# Substitutions in a minibinder against a Spirochaetota RNA 2',3'-cyclic phosphodiesterase

A tryptophan on a strand, surrounded by charged and polar residues, was the most distinctive feature of the site addressed on this RNA 2',3'-cyclic phosphodiesterase from Spirochaetota. All structures and binding effects described here were predicted by computation, and none was measured.

Target sequence: MGKRLFLALSPDEESRRRIERYAESLHGALKAYQPRWIKPELYHLTLHFFGDVEESALSLLEESFSALSGSLSPSLLTLEELLFLPSLRKPRVLTLRFSSEPAGAFGPILEKVQTDAQGDPKPWLPHLSLARFKDHRANRWPTAVLKPKQDFPKPPKLWFEPTSIELMESFLSPAGPRYEIRKSFRFAPKNFA

Starting 63-residue minibinder: MKTEKEKFEEENKEMRKRLKFLLEAAEDAKGDKEREESVKYYMGLFLKMLKEFIERNKKFLGL

Backbone model:
């Protein structure tokens, strides 16, 4: 039986509170979609989802990323926009898209994790999920086309500096998902040279 | 296929956006020394890249 693992960045507590307040401001406009709102303590940006990792591969995975501790350059994450994924017409996830400063700051770790993982490399869309939507085949979706710029408050101007990257394990439970940190990987010290 | 001018215009727009962000972040960070130092670091990295952008694109910038 494998372990469900992913690599993530977490916002600091002040950023979590600001994102939570923004999510609350969306509740009225999204009532018809019956979203399942994600608890603020679960907010994160997924860098890579490994899926089910066999116990026999776990030590090698952790060792591969331990070599990165202290070598990854730090960055800022900046909130850019509210997105419905995969699309506005049939959304599965309501997200906040981020960008990094410097641009491409996470390229080296993304390249490494794709080398260590199976499957096609995929562009990373740095995003933080606010809510999920149920499969709607049995439910009527609203027929009006959403216009995010008109129908929703703008996302706040928000940025934060992550202090670490976490290897997380995901557990399914009747009360929803639960995450546990298996390893944390620090960013390199800033070099003002 | 993008022209040399089209590449310049896209990169210039991106540079303006990043500068605007960093200036706004600097204002937002006032009164918080840790955040001020953080923004100062990233502004420094950006200014180095901006200098290189200007050098590559002098003809489009009138320099």
């Amino acid at each position: 039986m494998g372990k469900r693992l992913f690599l993530a960045l977490s916002p600091d507590e002040e950023s979590r509170r600001r994102i939570e307040r923004y999510a609350e401001s969306l509740h009225g406009a999204l009532k018809a979609y019956q979203p399942r709102w994600i608890k603020p303590e679960l907010y994160h940006l997924t860098l890579h989802f490994f899926g089910d990792v066999e116990e026999s591969a776990l030590s090698l995975l952790e060792e591969s990323f331990s070599a990165l501790s202290g070598s990854l350059s730090p960055s800022l994450l900046t909130l850019e926009e509210l997105l419905f994924l995969p699309s506005l017409r049939k959304p599965r996830v309501l997200t906040l898209r981020f960008s990094s400063e410097p641009a491409g700051a996470f390229g080296p770790i993304l390249e490494k994790v794709q080398t260590d993982a199976q499957g096609d490399p995929k562009p990373w869309l740095p995003h933080l999920s606010l809510a999920r939507f149920k499969d709607h085949r049995a439910n009527r979706w609203p027929t009006a086309v959403l216009k995010p710029k008109q129908d929703f408050p703008k996302p706040p101007k928000l940025w934060f500096e992550p202090t670490s990257i976490e290897l997380m394990e995901s557990f399914l439970s009747p009360a929803g998902p639960r995450y546990e940190i298996r390893k944390s990987f620090r960013f390199a010290p800033k070099n003002f040279a | 296929m993008k022209t040399e001018k089209e590449k310049f215009e896209e990169e210039n727009k991106e540079m303006r956006k990043r500068l605007k962000f960093l200036l706004e972040a600097a204002e937002d960070a006032k009164g918080d020394k840790e955040r001020e130092e953080s923004v100062k670091y990233y502004m420094g990295l950006f200014l180095k890249m901006l200098k290189e952008f200007i050098e590559r694109n002098k003809k489009f910038l009138g320099l």

Two binder helices formed the starting interface. The tryptophan, target W159, was contacted by F21, A25 and D28 of helix 1 and by R35 and V39 of helix 2. Binder K17, R18 and E24 formed salt bridges with target E80, E101 and K157, respectively, while binder Y41 and Y42 lay against target loops. Each trial modified the incumbent, the best design up to that point, and its substitutions were kept only if they improved on it.

## Trial 1: L22E, E37Y, Y41E

With L22E, E37Y and Y41E, the predicted hold of the binder on the target loosened greatly. No reliable binding mode emerged. Binder L22 had rested against target E101, Y41 had covered target K190, N191 and F192, and E37 had only grazed F192. A carboxylate beside E101 and the loss of an aromatic ring were both plausible liabilities.

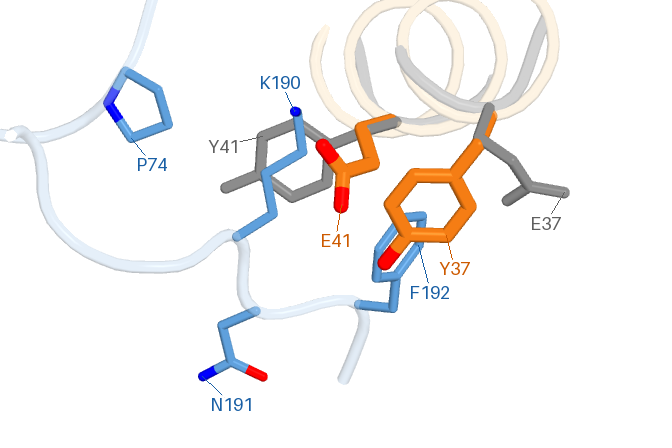
Y41E and E37Y overlaid on the earlier pose near target K190, N191 and F192, with old side chains in gray, new ones in orange and target residues in blue. In every panel, a dashed line is a polar contact in that particular model; the description keeps to bonds found in a majority of the models.

## Trial 2: Y41L, F46P

If tested, the Y41L, F46P variant would be expected to come out far behind the incumbent. It could not be placed with confidence. Leucine offered less flat surface than tyrosine to the target's K190–F192 loop. Binder F46 had scarcely reached target E101, but proline lacks a backbone amide hydrogen and may have disrupted helix 2.

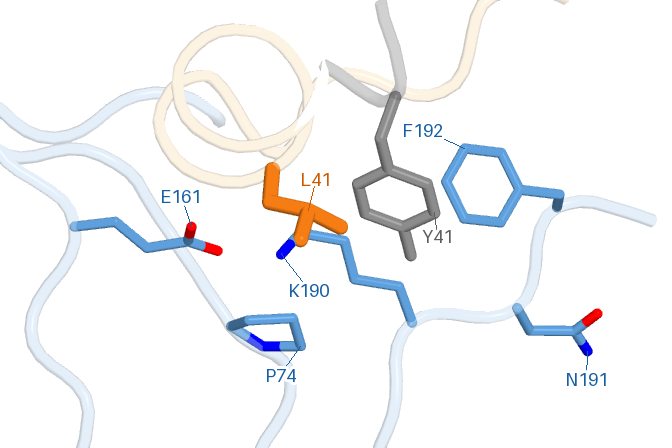
Y41L overlaid on the earlier pose near target K190, N191 and F192.

## Trial 3: A25K, F46M

Carrying A25K and F46M, the binder was severely impaired in predicted binding relative to the incumbent. Its position became uncertain. Binder A25 had sat against target W159, where a long, charged lysine may have been hard to accommodate. A contribution from replacing the peripheral F46 could not be excluded.

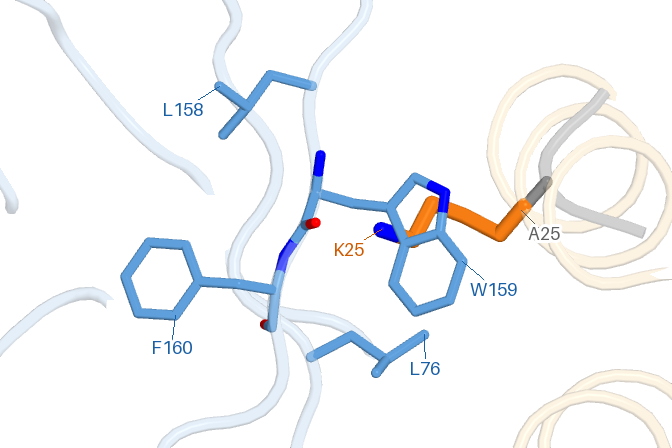
A25K overlaid on the earlier pose near target L76 and W159.

## Trial 4: E24D, E37D

Predicted engagement of the target by the E24D, E37D variant intensified, and it became the incumbent. Both substitutions shortened an acidic side chain. Binder D24 kept the packing and salt bridge with target K157, whereas D37 lost the marginal contact with target F192.

Elsewhere on helix 1, binder R18 gained packing against target A103, and the A25 backbone hydrogen-bonded to target W159. Binder F21 left target L76, E101 and W159 and met E80. These shifts suggested a resettled helix, but did not clearly explain the gain.

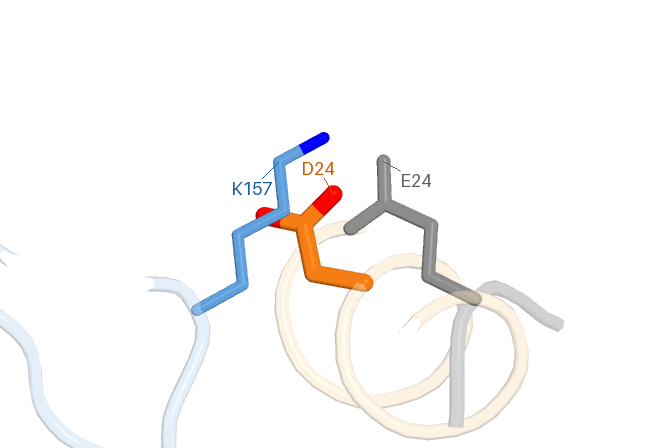
E24D beside target K157.

## Trial 5: D28V, A29F, S38D, F46K

Relative to the incumbent, the combination of D28V, A29F, S38D and F46K probably bound much worse. No dependable pose was predicted. Binder D28 had hydrogen-bonded to target W159 and formed a salt bridge with target R18, neither of which a valine side chain could do. Aspartate at 38 put negative charge where serine had hydrogen-bonded to target E161 and K190. A29F added bulk beside W159, and F46K removed a ring from target E101.

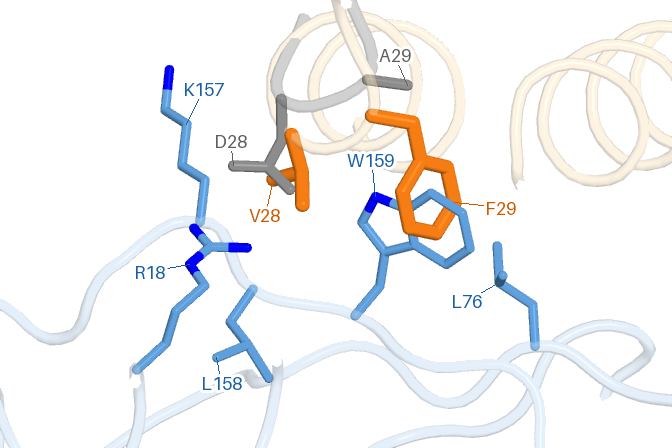
D28V and A29F overlaid on the earlier pose near target R18, K157 and W159.

## Trial 6: R35I, V39W

The binder bearing R35I and V39W was predicted to engage the target far less tightly than the incumbent did. It had no well-defined placement. Both original residues had packed against target W159. Removing binder R35 eliminated a like-charge approach to target R18, but any relief was apparently outweighed, perhaps by lost arginine packing or by crowding from the new tryptophan.

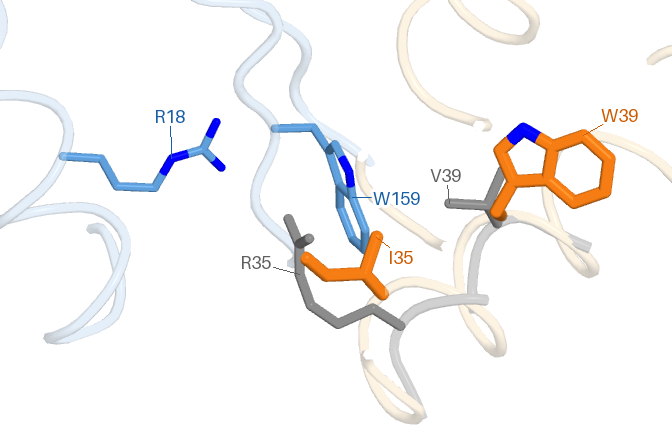
R35I and V39W overlaid on the earlier pose near target R18 and W159.

## Trial 7: R35A, S38M, V39L, K48G

With R35A, S38M, V39L and K48G, the modelled hold on the target loosened sharply. The complex could not be reliably modelled. The first three substitutions reshaped the surface facing target W159, and methionine gave up the serine's hydrogen bonds to target E161 and K190. Binder K48 had made no lasting contact, although glycine could have destabilized helix 2.

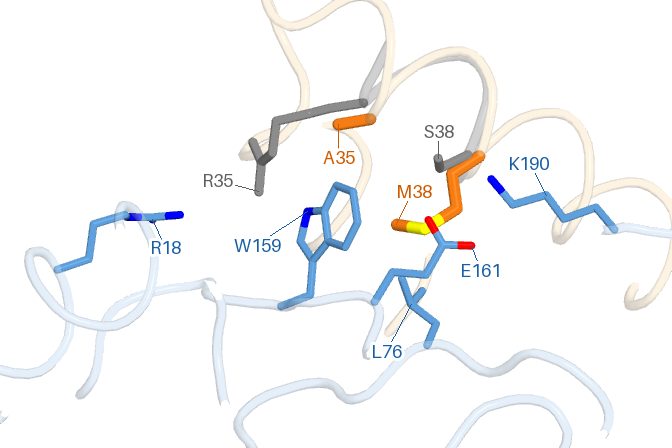
S38M and R35A overlaid on the earlier pose near target W159, E161 and K190.

## Trial 8: R35N, S38D

In a test, the R35N, S38D variant would be expected to fall far behind the incumbent. Its docking was uncertain. Asparagine lacked the reach and flat, cationic end with which arginine can lie against a ring such as target W159. Aspartate at binder position 38 might have paired with target K190, but also risked repulsion from E161.

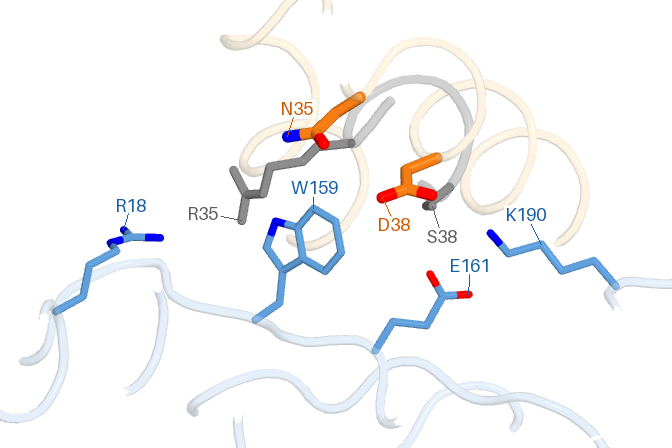
S38D and R35N overlaid on the earlier pose near target W159, E161 and K190.

## Trial 9: S38Q, Y42A

Carrying S38Q and Y42A, the binder was predicted to be greatly impaired relative to the incumbent. No trustworthy pose remained. Binder Y42 had packed against target P74, S75, L76, E101, P102, E161 and K190, and had hydrogen-bonded to E161 and the S75 backbone. Truncating it was the likelier cause, although the longer glutamine at 38 may also have fitted poorly beside E161.

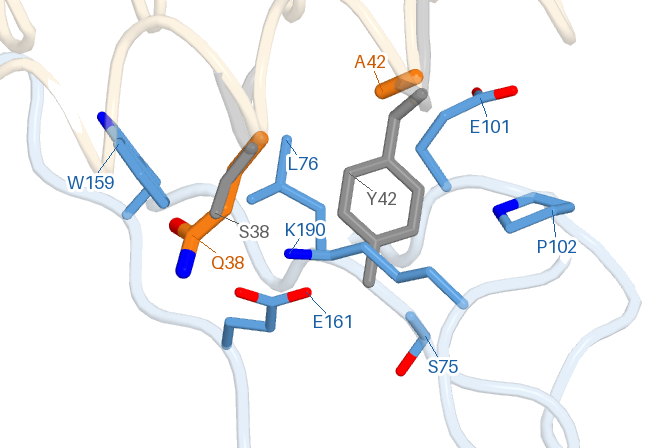
Y42A and S38Q overlaid on the earlier pose near target S75, L76, P102 and E161.

## Trial 10: K5E, A25N, M49Q

Computed engagement of the target by the K5E, A25N, M49Q variant intensified, and all three substitutions were carried forward. Binder N25 still packed against target W159, but hydrogen-bonded to target T78 in place of alanine's backbone bond to W159. Q49 bonded to the backbone of target A103, whereas methionine had made no consistent contact. Position 5 remained outside the interface.

Binder A29 gained packing against W159, while D24 and D28 lost packing against target K157 and D28 lost its salt bridge with target R18. The two new amides, both able to donate and accept hydrogen bonds, may have outweighed these losses.

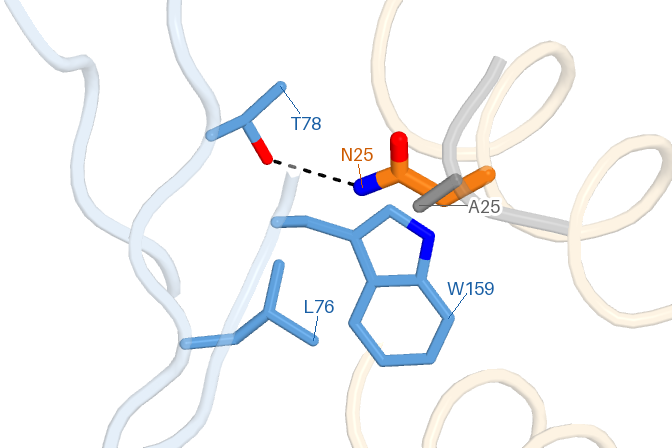
A25N beside target L76, T78 and W159.

## Trial 11: K20R, L22I, Y41F, Y42E

Relative to the incumbent, the variant with K20R, L22I, Y41F and Y42E was predicted to bind much worse. It lacked a credible binding mode. Y42E replaced a broadly packed ring with a carboxylate between target E101 and E161, a likely source of repulsion. Y41F removed the hydroxyl from a residue that had hydrogen-bonded to the target N191 backbone. L22I altered the shape facing E101, and binder K20 had made no sustained contact.

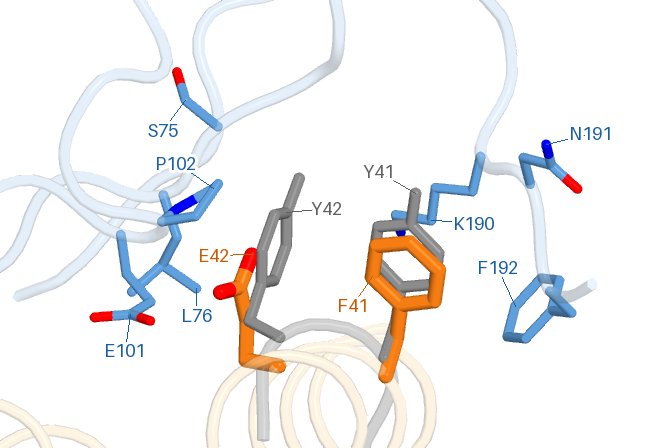
Y42E and Y41F overlaid on the earlier pose near target L76, E101, N191 and F192.

## Trial 12: R35M, V39G, Q49Y

The binder bearing R35M, V39G and Q49Y was expected to engage the target far less tightly than the incumbent did. Its orientation was unresolved. Methionine kept some of arginine's length beside target W159 but none of its charge, and glycine removed the valine side chain from the same ring. Q49Y also discarded the amide that had bonded to target A103.

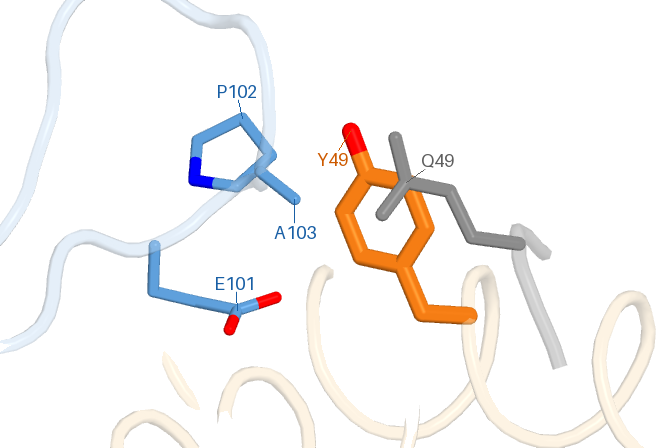
Q49Y overlaid on the earlier pose near target E101, P102 and A103.

## Trial 13: K17R, F46K

With K17R and F46K, the predicted hold on the target loosened drastically. No convincing complex was obtained. Arginine could in principle have preserved the salt bridge from binder K17 to target E80, and lysine at 46 might have paired with target E101, against which F46 had packed. The contacts thus explained little, although F46 may have supported the binder's own fold.

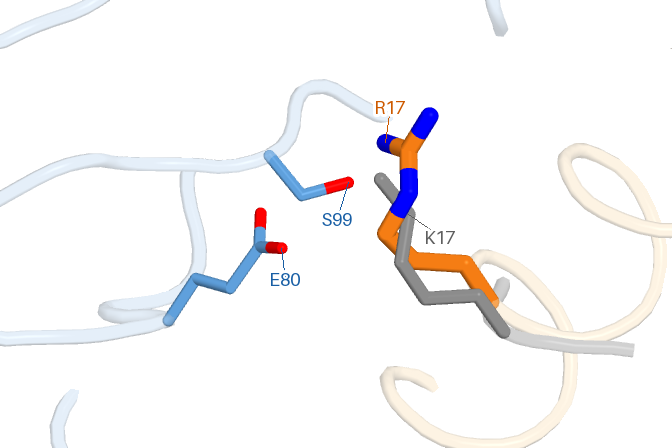
K17R overlaid on the earlier pose near target E80 and S99.

## Trial 14: K20E, S38I

If tested, the K20E, S38I variant would be expected to trail the incumbent by a wide margin. It could not be positioned reliably. Isoleucine could not reproduce the hydrogen bonds from binder S38 to target E161 and K190, and K20E reversed a charge that had no persistent target partner. Their effects were not separable.

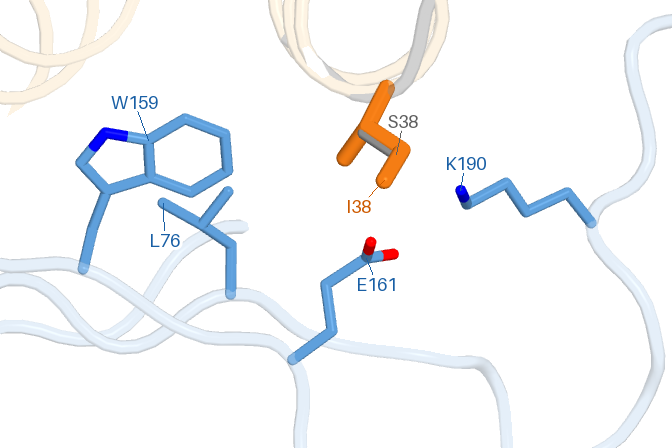
S38I overlaid on the earlier pose near target W159, E161 and K190.

## Trial 15: F21R, D32N, S38I, K51I

Carrying F21R, D32N, S38I and K51I, the binder was improved in predicted binding and replaced the incumbent. Binder F21 had only packed against target T78, E80 and S99. R21 kept the packing on T78 and S99, and added a salt bridge with E80 and a hydrogen bond to S99, consistent with a polar patch suiting arginine. I38 exchanged serine's hydrogen bonds for packing against target W159 and E161. Neither position 32, in a loop, nor 51 made stable contact.

Binder N25 gained a hydrogen bond to target K157, and D28 regained packing there. Binder K17 lost its salt bridge with E80, while Y41 and Y42 lost packing against target N191 and K190, respectively. Since S38I also appeared in trial 14, its effect evidently depended on, or was outweighed by, the accompanying substitutions.

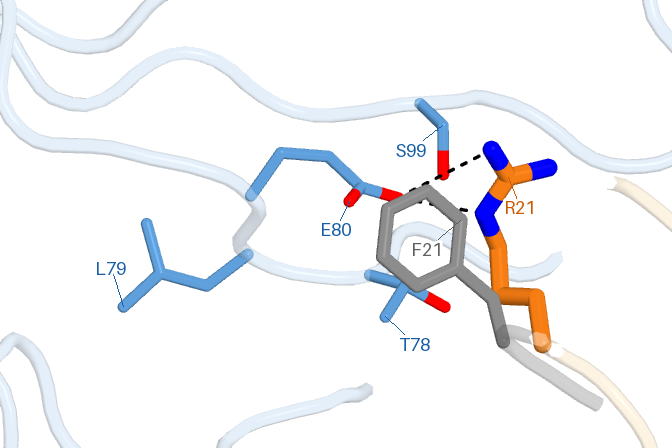
F21R beside target T78, E80 and S99.

## Trial 16: A29F, Y41H, F46L

Predicted engagement of the target by the A29F, Y41H, F46L variant waned steeply, although a pose was retained. The smaller ring of binder H41 kept contact with target K190 but lost F192. F29 packed against target W159, as alanine had, and L46 remained marginal to target E101.

Binder N25 and R35 gained hydrogen bonds to W159 involving backbone atoms, while the bonds from N25 to target K157 and from D28 to W159 disappeared. Crowding by F29 and poorer coverage by H41 were both possible causes.

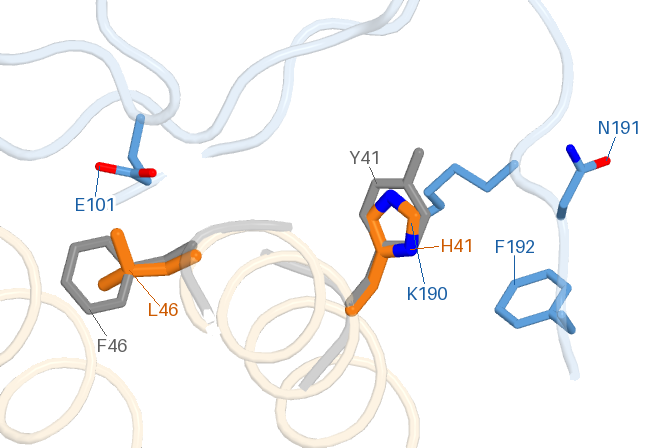
Y41H and F46L beside target E101, K190 and F192.

## Trial 17: D24E, R35I

Relative to the incumbent, the D24E, R35I variant probably bound far worse. No secure pose was predicted. D24E restored the starting residue at a position that by then only brushed target K157. R35I again removed arginine from target W159, and its recurrence from trial 6 made it the stronger suspect.

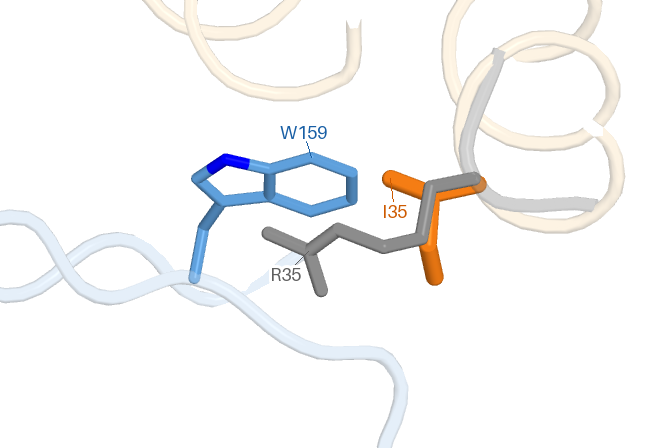
R35I overlaid on the earlier pose near target W159.

## Final design

The trial 15 design was the best overall, with a confidently modelled interface and predicted binding far better than at the start. It carried K5E, F21R, E24D, A25N, D32N, E37D, S38I, M49Q and K51I.

Final sequence: MKTEEEKFEEENKEMRKRLKRLLDNAEDAKGNKEREDIVKYYMGLFLKQLIEFIERNKKFLGL

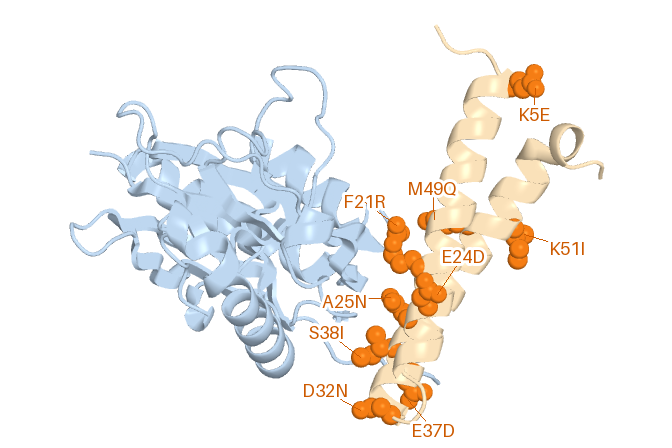
The final complex, with the target in pale blue, the binder in pale orange and side chains differing from the start as orange spheres.

## What the predictions favored

Because no substitution was tested alone, these preferences were inferences. The predictions favored enclosing target W159 with compact nonpolar side chains (binder A29, I38 and V39), an arginine at 35 and short hydrogen-bonding residues at 25 and 28. Binder N25 also reached target T78 and K157, and serine was workable at 38.

On helix 1, they favored arginines at 18 and 21 facing target E101 and E80, with leucine at 22 against E101. On helix 2, they favored tyrosine at 41 against target K190 and F192, and at 42 for broad loop packing and a hydrogen bond to target E161, with binder L45 against target P102.

Every variant that replaced binder L22, R35, V39, Y41, Y42 or F46 fared far worse, even though F46 lay at the margin of the interface. The predictions also argued against acidic residues at 22, 38 or 42 near the target's glutamates, much larger side chains at 25, 29 or 39 beside W159, and proline or glycine within helix 2.